A tryptophan on a short strand of the molybdopterin synthase catalytic subunit from Alphaproteobacteria marks the site addressed here, with a proline-containing loop and helical segments nearby. The binder is a 93-residue minibinder that meets this surface with its strands and loops. All structures and outcomes below are computed predictions, untested by experiment.

Target sequence: MSVTLQPDDFDISSELDALIGGRTSVGAAVTFTGLVRDMVKDQRISAMTLEHYPAMAQAELERIEAEAHAKWPDLTDSRIIHRFGTLEPGDRIVLVITLSSHRQVAFEAAEFIMDFLKTRAPFWKKESLADGQSDWVKASLKDDEALDRWKEQ

Starting binder sequence: QRLYRLPRLYIARDGDALKAWLFLGNRPPLEIDASHLQDANGNALYDYAEVVRDGDNLNITLIAPDGSTRTVRVPIADDPEELARRIEEAIRQ

Backbone model:
Amino acid sequence: MSVTLQPDDFDISSELDALIGGRTSVGAAVTFTGLVRDMVKDQRISAMTLEHYPAMAQAELERIEAEAHAKWPDLTDSRIIHRFGTLEPGDRIVLVITLSSHRQVAFEAAEFIMDFLKTRAPFWKKESLADGQSDWVKASLKDDEALDRWKEQ
Amino acid sequence: QRLYRLPRLYIARDGDALKAWLFLGNRPPLEIDASHLQDANGNALYDYAEVVRDGDNLNITLIAPDGSTRTVRVPIADDPEELARRIEEAIRQ
Repeated sequence: MSVTLQPDDFDISSELDALIGGRTSVGAAVTFTGLVRDMVKDQRISAMTLEHYPAMAQAELERIEAEAHAKWPDLTDSRIIHRFGTLEPGDRIVLVITLSSHRQVAFEAAEFIMDFLKTRAPFWKKESLADGQSDWVKASLKDDEALDRWKEQ
Repeated sequence: QRLYRLPRLYIARDGDALKAWLFLGNRPPLEIDASHLQDANGNALYDYAEVVRDGDNLNITLIAPDGSTRTVRVPIADDPEELARRIEEAIRQ
């Protein structure tokens, strides 16, 4: 399992193949990729800028990944790549890969990782609108509420 | 109240130094004095924190590497600098 913070795009197929590493005990692989959308709250955006503090962000993403492995002992492996810097509509933001012998474990672990990335990953973002305006995005309380379902397990 | 999400307190090593930050989500984080989160040799007394809102207060649970905990209670402030100061004071006591 590993976490990478990088400004550059990633190759999903290469990361998936590298993570599987020829292991035939893997029965399921889930890949999730978040993308920059062209609209936020009915306003067209031209870019999204993600800033982070490297030590803080790396430590928190590693903690989230470790929590997934603790919650699902059958989670064979995982991979997280999170981009930073200025991204444009359609750009990939994040890759999460989960591997297991069981598809339900791979799906659940990927969703768990994403729910916690959205709420605990210490990125702050600025969206640039098509008209040249920009502002820092306020965090959503709805994302925090999504985490409650995992506490019952 | 002008906070749109629960503040978070992050603790992590930056090189050899233990550091802490108050994260509000809509601005760069504020560095928190970490001198009371570590011993005289720089070993972490706490390396993780959880924040829960309870009315007009934040309950901040500091978690040690061995899993033991300490909870401090901090009145919520709208001003980020004042909230950081309150958190620092609560940790110090």

Each design is built on the running best and compared with it. Changes always refer to binder residues.

Upon Y4R+P29L, the complex with the target is predicted to form less readily. Binder Y4, in a loop near the N-terminus, has no lasting contact with the target, while binder P29, in the loop after the second strand, rests against target M56 and W124. The variant has no reliable placement on the target, so its new contacts cannot be read. Disturbing the proline's nonpolar contact is a plausible cause, but this pair does not separate the two changes. Neither is kept.

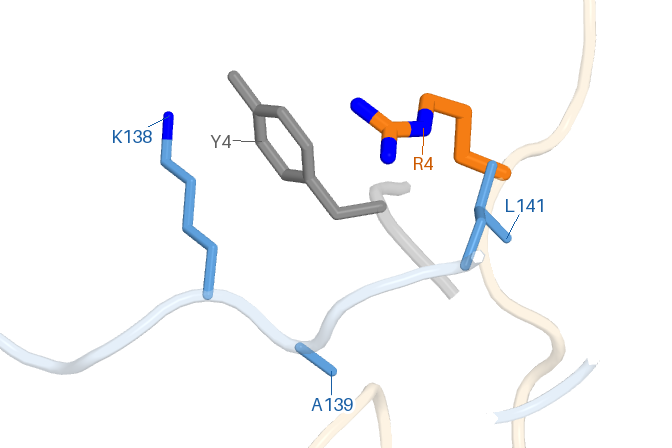
Y4R, overlaid on the earlier design's pose near target K138, A139 and L141, with the old side chain gray, the new one orange and target residues blue. The close-ups each come from a single predicted structure, whose polar contacts are dashed; only those that persist from model to model count as bonds in the text.

If Y10D goes ahead, the running best is expected to remain by far the better binder. Binder Y10, on the first strand, lies against target M56, E60 and P122 and hydrogen bonds to the backbone of target R120. Aspartate is too short to cover that surface and would bring a negative charge toward E60, which probably explains why the variant finds no dependable pose. The tyrosine stays.

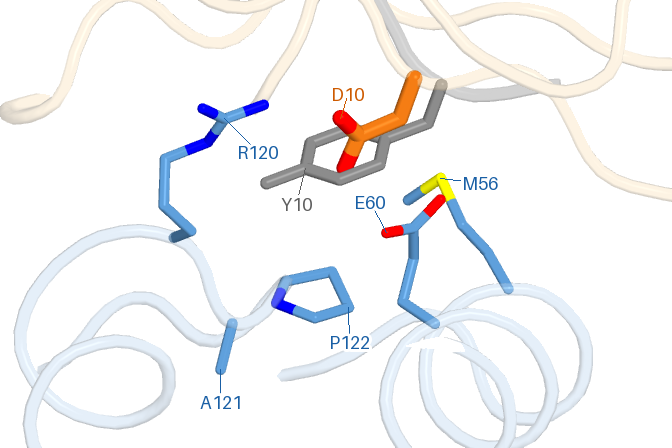
Y10D with target M56, E60, R120, A121 and P122.

Relative to the running best, Y4E+Y48N makes a better predicted binder. Binder E4 now touches target K138 and forms a salt bridge with it. On the third strand, binder N48 keeps the tyrosine's contact with target R63 but gives up its hydrogen bond to target R120. Elsewhere, the backbone of binder I11 gains a hydrogen bond to R63, and binder R5 stops leaning on target T119. Either the new charge pair or the smaller residue beside R63 could be responsible. Both changes are carried forward.

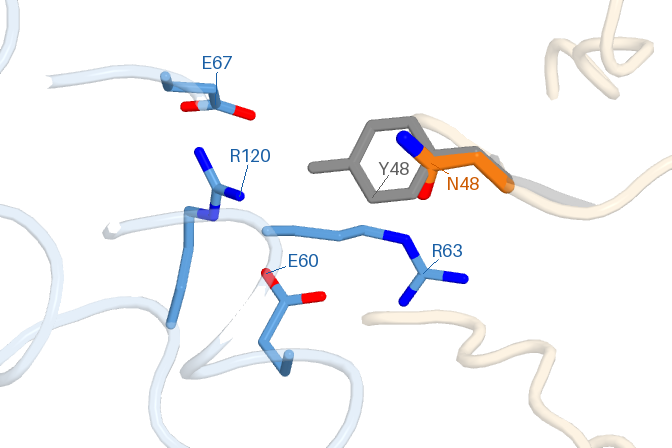
Y48N with target E60, R63, E67 and R120.

E4R, when placed in the running best, leaves predicted binding about where it was. The salt bridge to target K138 disappears, and the arginine only grazes target A139 and L141. Since reversing the charge makes so little difference, that bridge appears to contribute little, as is common for exposed ion pairs on flexible loops. The running best keeps E4.

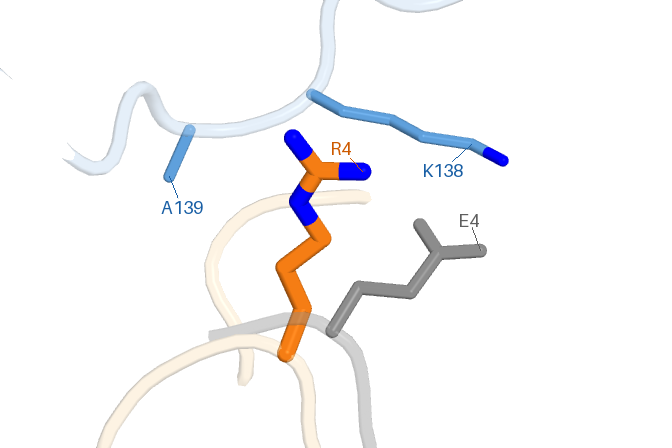
E4R with target K138 and A139.

For the binder carrying K19V+N26H, the modelled association is strongly disfavored relative to the running best. Binder K19, on the second strand, hydrogen bonds to target Y53, whereas binder N26, in the following loop, just brushes target W136, V137 and K138. No trustworthy pose emerges for the variant. A valine side chain cannot make the lysine's hydrogen bond, which makes it the likelier cause, though the histidine may share the blame. Both are dropped.

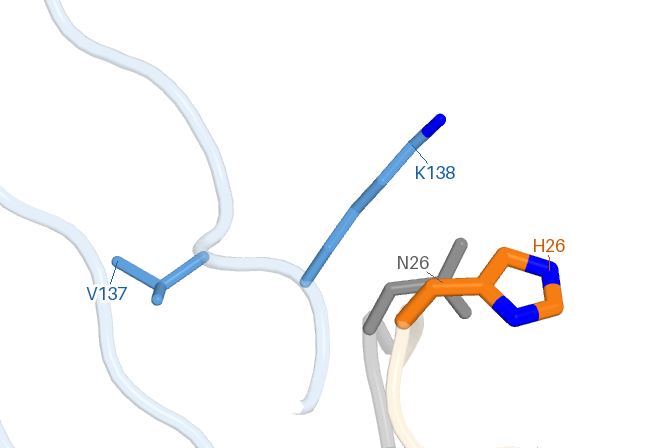
N26H with target V137 and K138.

Should D14S+K19Y be adopted, the target is expected to be held much more weakly. Binder D14, on the first strand, and binder K19 both hydrogen bond to target Y53, and D14 also sits against target A55. The variant's position on the target is uncertain. Serine and tyrosine each offer a hydroxyl, but one is shorter than the residue it replaces and the other bulkier, so they presumably cannot reproduce the arrangement around Y53. The original pair stays.

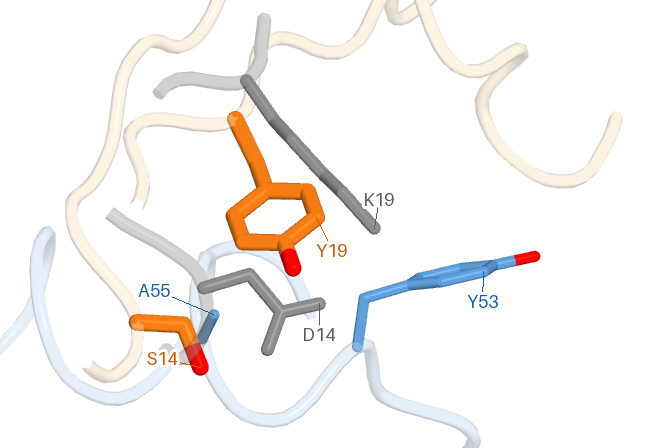
D14S+K19Y with target Y53 and A55.

Upon D14E, the modelled complex forms far less readily. The binder's glutamate still touches target A55 but makes no hydrogen bond to target Y53, and binder K19 loses its own bond to that tyrosine too. The charge is unchanged, so the extra methylene seems enough to upset both bonds. This suggests that D14 and K19 work as a unit with tight geometric requirements. D14 is retained.

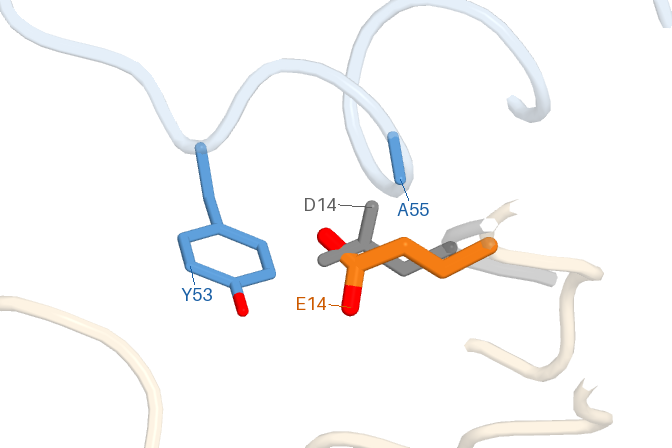
D14E with target Y53 and A55.

If Y10W+G25I goes ahead, the running best is predicted to be much the better binder. The pair replaces binder Y10, with its fit against target M56, E60 and P122, and binder G25, a loop residue that skims target W124 and V137. The variant cannot be placed with confidence. Tryptophan is larger and lacks the hydroxyl that can reach the target R120 backbone, while isoleucine adds bulk and restricts the loop. Either could account for the loss, and neither is kept.

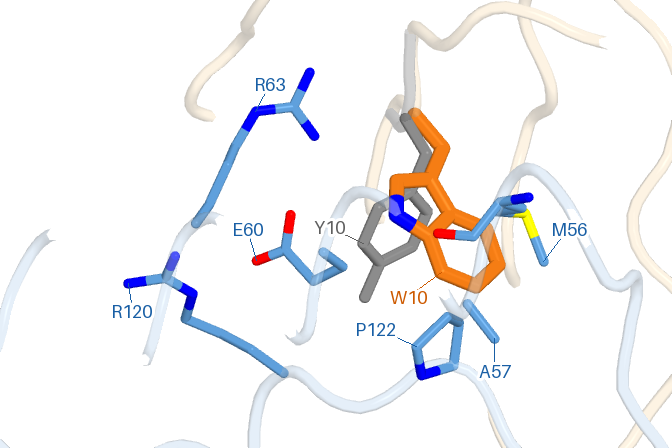
Y10W, overlaid on the earlier design's pose, with target M56, E60, R63, R120 and P122.

Relative to the running best, V51T gives a better binder in the prediction. This third-strand position has no persistent target contact as either valine or threonine, and the only difference at the interface is that binder R5 settles against target T119 again. Threonine keeps the branched shape that suits a strand while adding a hydroxyl, so the effect may act through the binder's own structure. The contacts do not really explain it. V51T joins the running best.

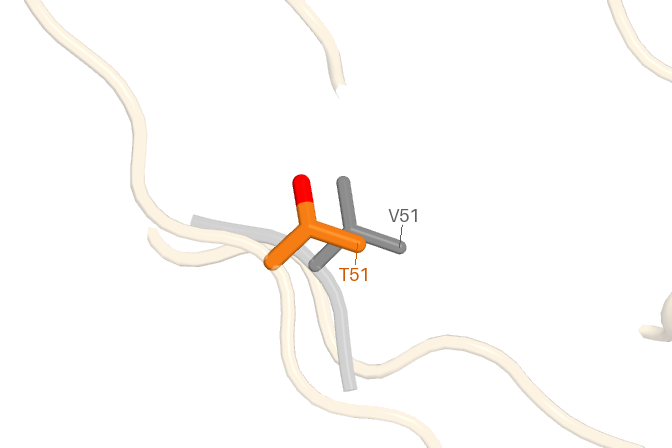
V51T, with no target residue close enough to be drawn.

N48Y, when placed in the running best, shifts predicted binding unfavorably. The restored tyrosine touches target R63, as the asparagine does, but the hydrogen bond from the binder I11 backbone to R63 is lost. That bond arrived with N48 and leaves with it, which suggests that the smaller side chain lets R63 reach the first strand. Together with the neutral E4R result, this points to Y48N as the useful half of the earlier pair. N48 stays.

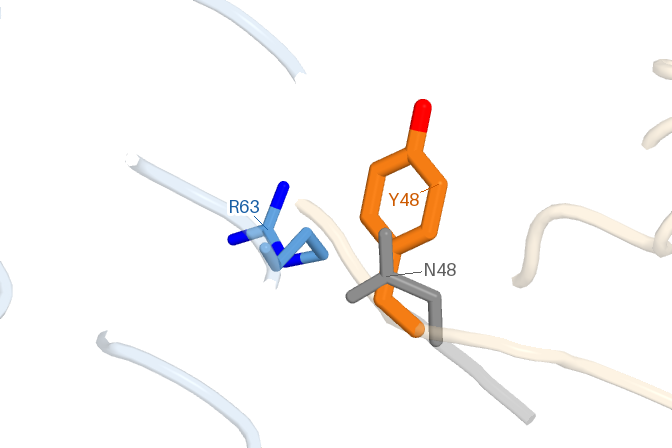
N48Y with target R63.

For the binder carrying G25A, the computed association is disfavored relative to the running best. Binder G25 makes only glancing contact with target F123, W124 and V137, and alanine is similarly marginal against target W124, V137 and A139. Such faint contacts say little about the cause. The loop may need a backbone conformation that comes most easily to glycine, which would also fit the result with isoleucine here. The glycine is kept.

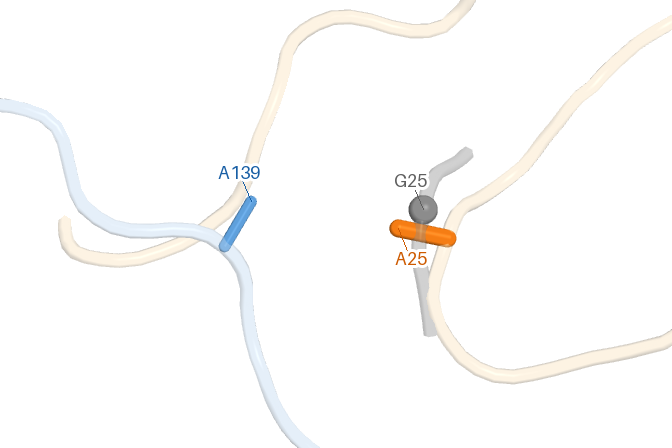
G25A with target A139.

Should D14F be adopted, the target is predicted to be held far more weakly. Phenylalanine cannot hydrogen bond to target Y53 and puts a large ring where the binder's aspartate fits beside target A55. The variant has no well-defined pose. Every replacement tried here, whether shorter, longer or nonpolar, is consistent with a need for aspartate's particular reach and polarity, and D14 remains.

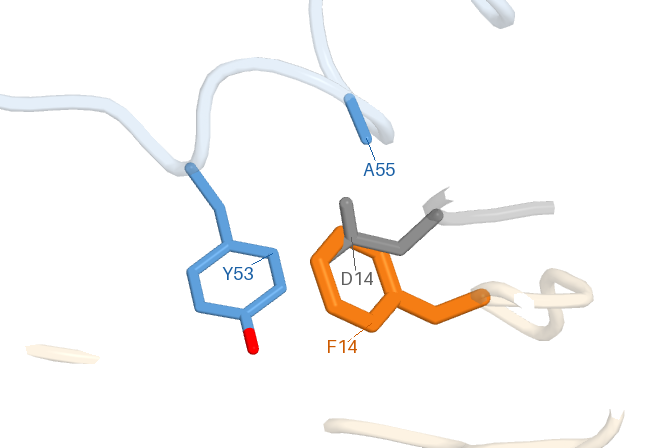
D14F with target Y53 and A55.

Upon W21M, the complex is predicted to form much less readily. On the second strand, binder M21 touches target Y53 and M56 just as the tryptophan does. Around it, binder Y10, A12 and K19 pick up contacts with target R120, M56 and Y53 respectively, while binder P29 loses touch with M56. The added contacts do not compensate, probably because a thin, flexible chain cannot fill the space of a broad, rigid indole. W21 is retained.

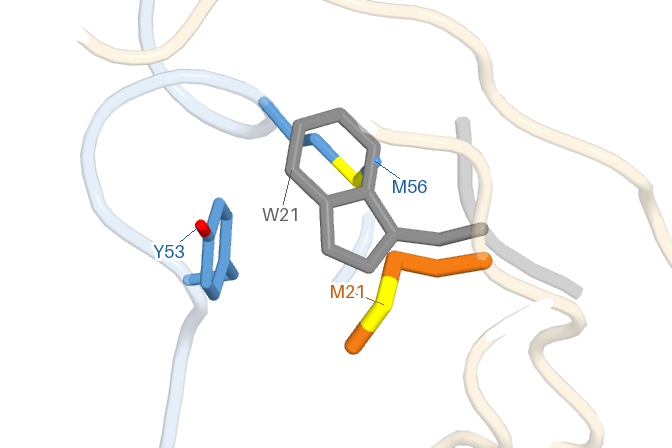
W21M with target Y53 and M56.

If R8E goes ahead, the running best is expected to stay the better binder by a wide margin. Binder R8, on the first strand, lies along target R120 and forms a salt bridge with target D144. Glutamate keeps the R120 contact and pairs with that arginine instead. Binder F23 also gains contact with target M56, and binder R5 slips off target T119. Opposite charges facing each other look attractive, but the bridge to D144 may be worth more, or the new pairing may pull R120 out of a useful position. R8 stays.

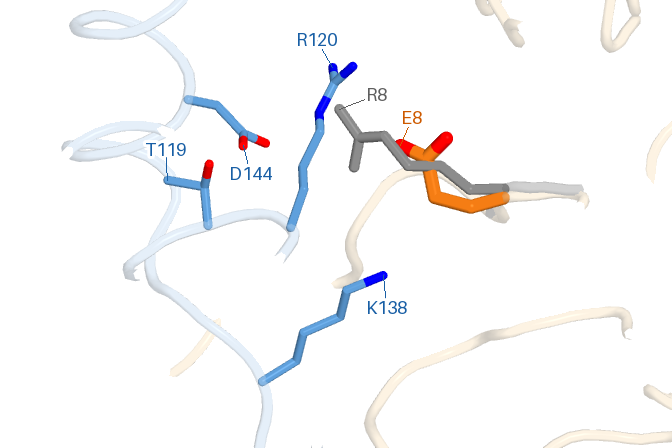
R8E with target T119, R120, K138 and D144.

Relative to the running best, P29L makes a much poorer predicted binder. Binder P29 nestles against target M56 and W124, and with leucine there the binder has no reliable pose. Leucine is also nonpolar, so the proline's compact ring and its restraint on the loop are probably what matter. This change could by itself account for the setback with Y4R+P29L, and it is not kept.

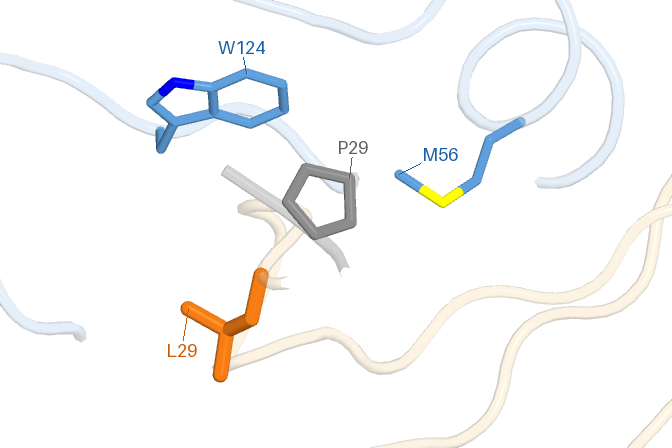
P29L, overlaid on the earlier design's pose, with target M56 and W124.

F23M, when placed in the running best, shifts predicted binding favorably. On the second strand, binder M23 keeps the phenylalanine's contacts with target P122 and W124 but no longer reaches target F123. Binder N26 now lies against W124 and hydrogen bonds to the backbone of target K125, while binder R5 loses its close fit against target T119. The slimmer, more flexible side chain may let the neighboring loop settle onto the target's strand. F23M is carried forward.

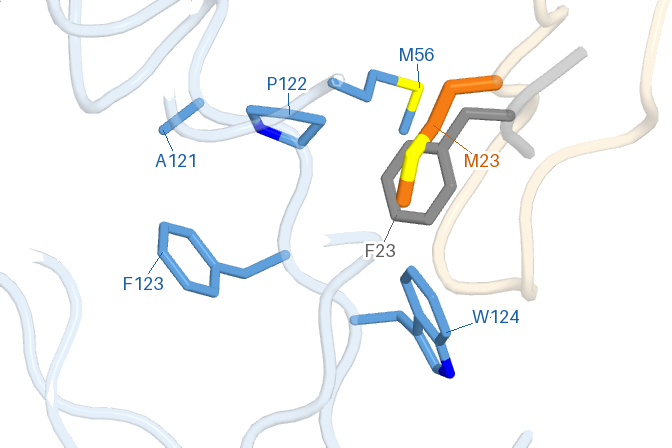
F23M with target M56, A121, P122, F123 and W124.

The overall best design is Y4E+F23M+Y48N+V51T. It is predicted to bind far better than the starting design, and its interface is modelled with confidence.

Final binder sequence: QRLERLPRLYIARDGDALKAWLMLGNRPPLEIDASHLQDANGNALYDNAETVRDGDNLNITLIAPDGSTRTVRVPIADDPEELARRIEEAIRQ

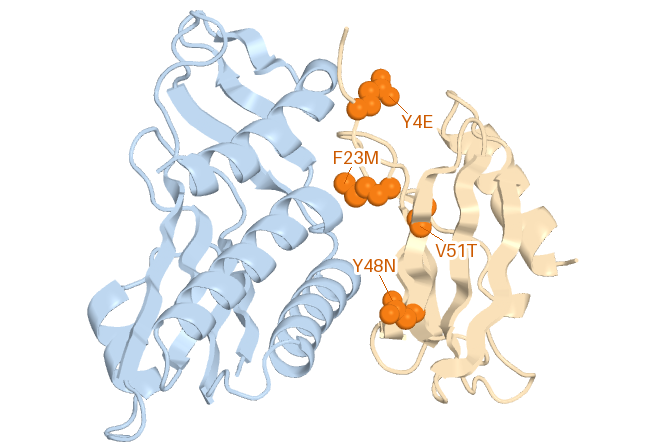
The whole final complex, with the target pale blue, the binder pale orange and the side chains that differ from the start as orange spheres.

The predictions favor a binder that covers target M56, P122 and W124 with well-fitted side chains: tyrosine at binder position 10, also bonding to the target R120 backbone, tryptophan at 21, proline at 29, and methionine over phenylalanine at 23. At target Y53 they favor the hydrogen-bonding pair of binder D14 and K19, although the lysine is never changed alone. Binder position 48 does better with a small asparagine than with tyrosine beside target R63. Arginine is preferred at binder position 8, glycine at 25 and, away from the interface, threonine at 51, while position 4 accepts either charge.

The changes to avoid, by the same predictions, are lengthening or otherwise replacing binder D14, shrinking Y10 or W21, adding a side chain at G25, exchanging P29 for leucine, and making position 8 acidic simply because target R120 is nearby.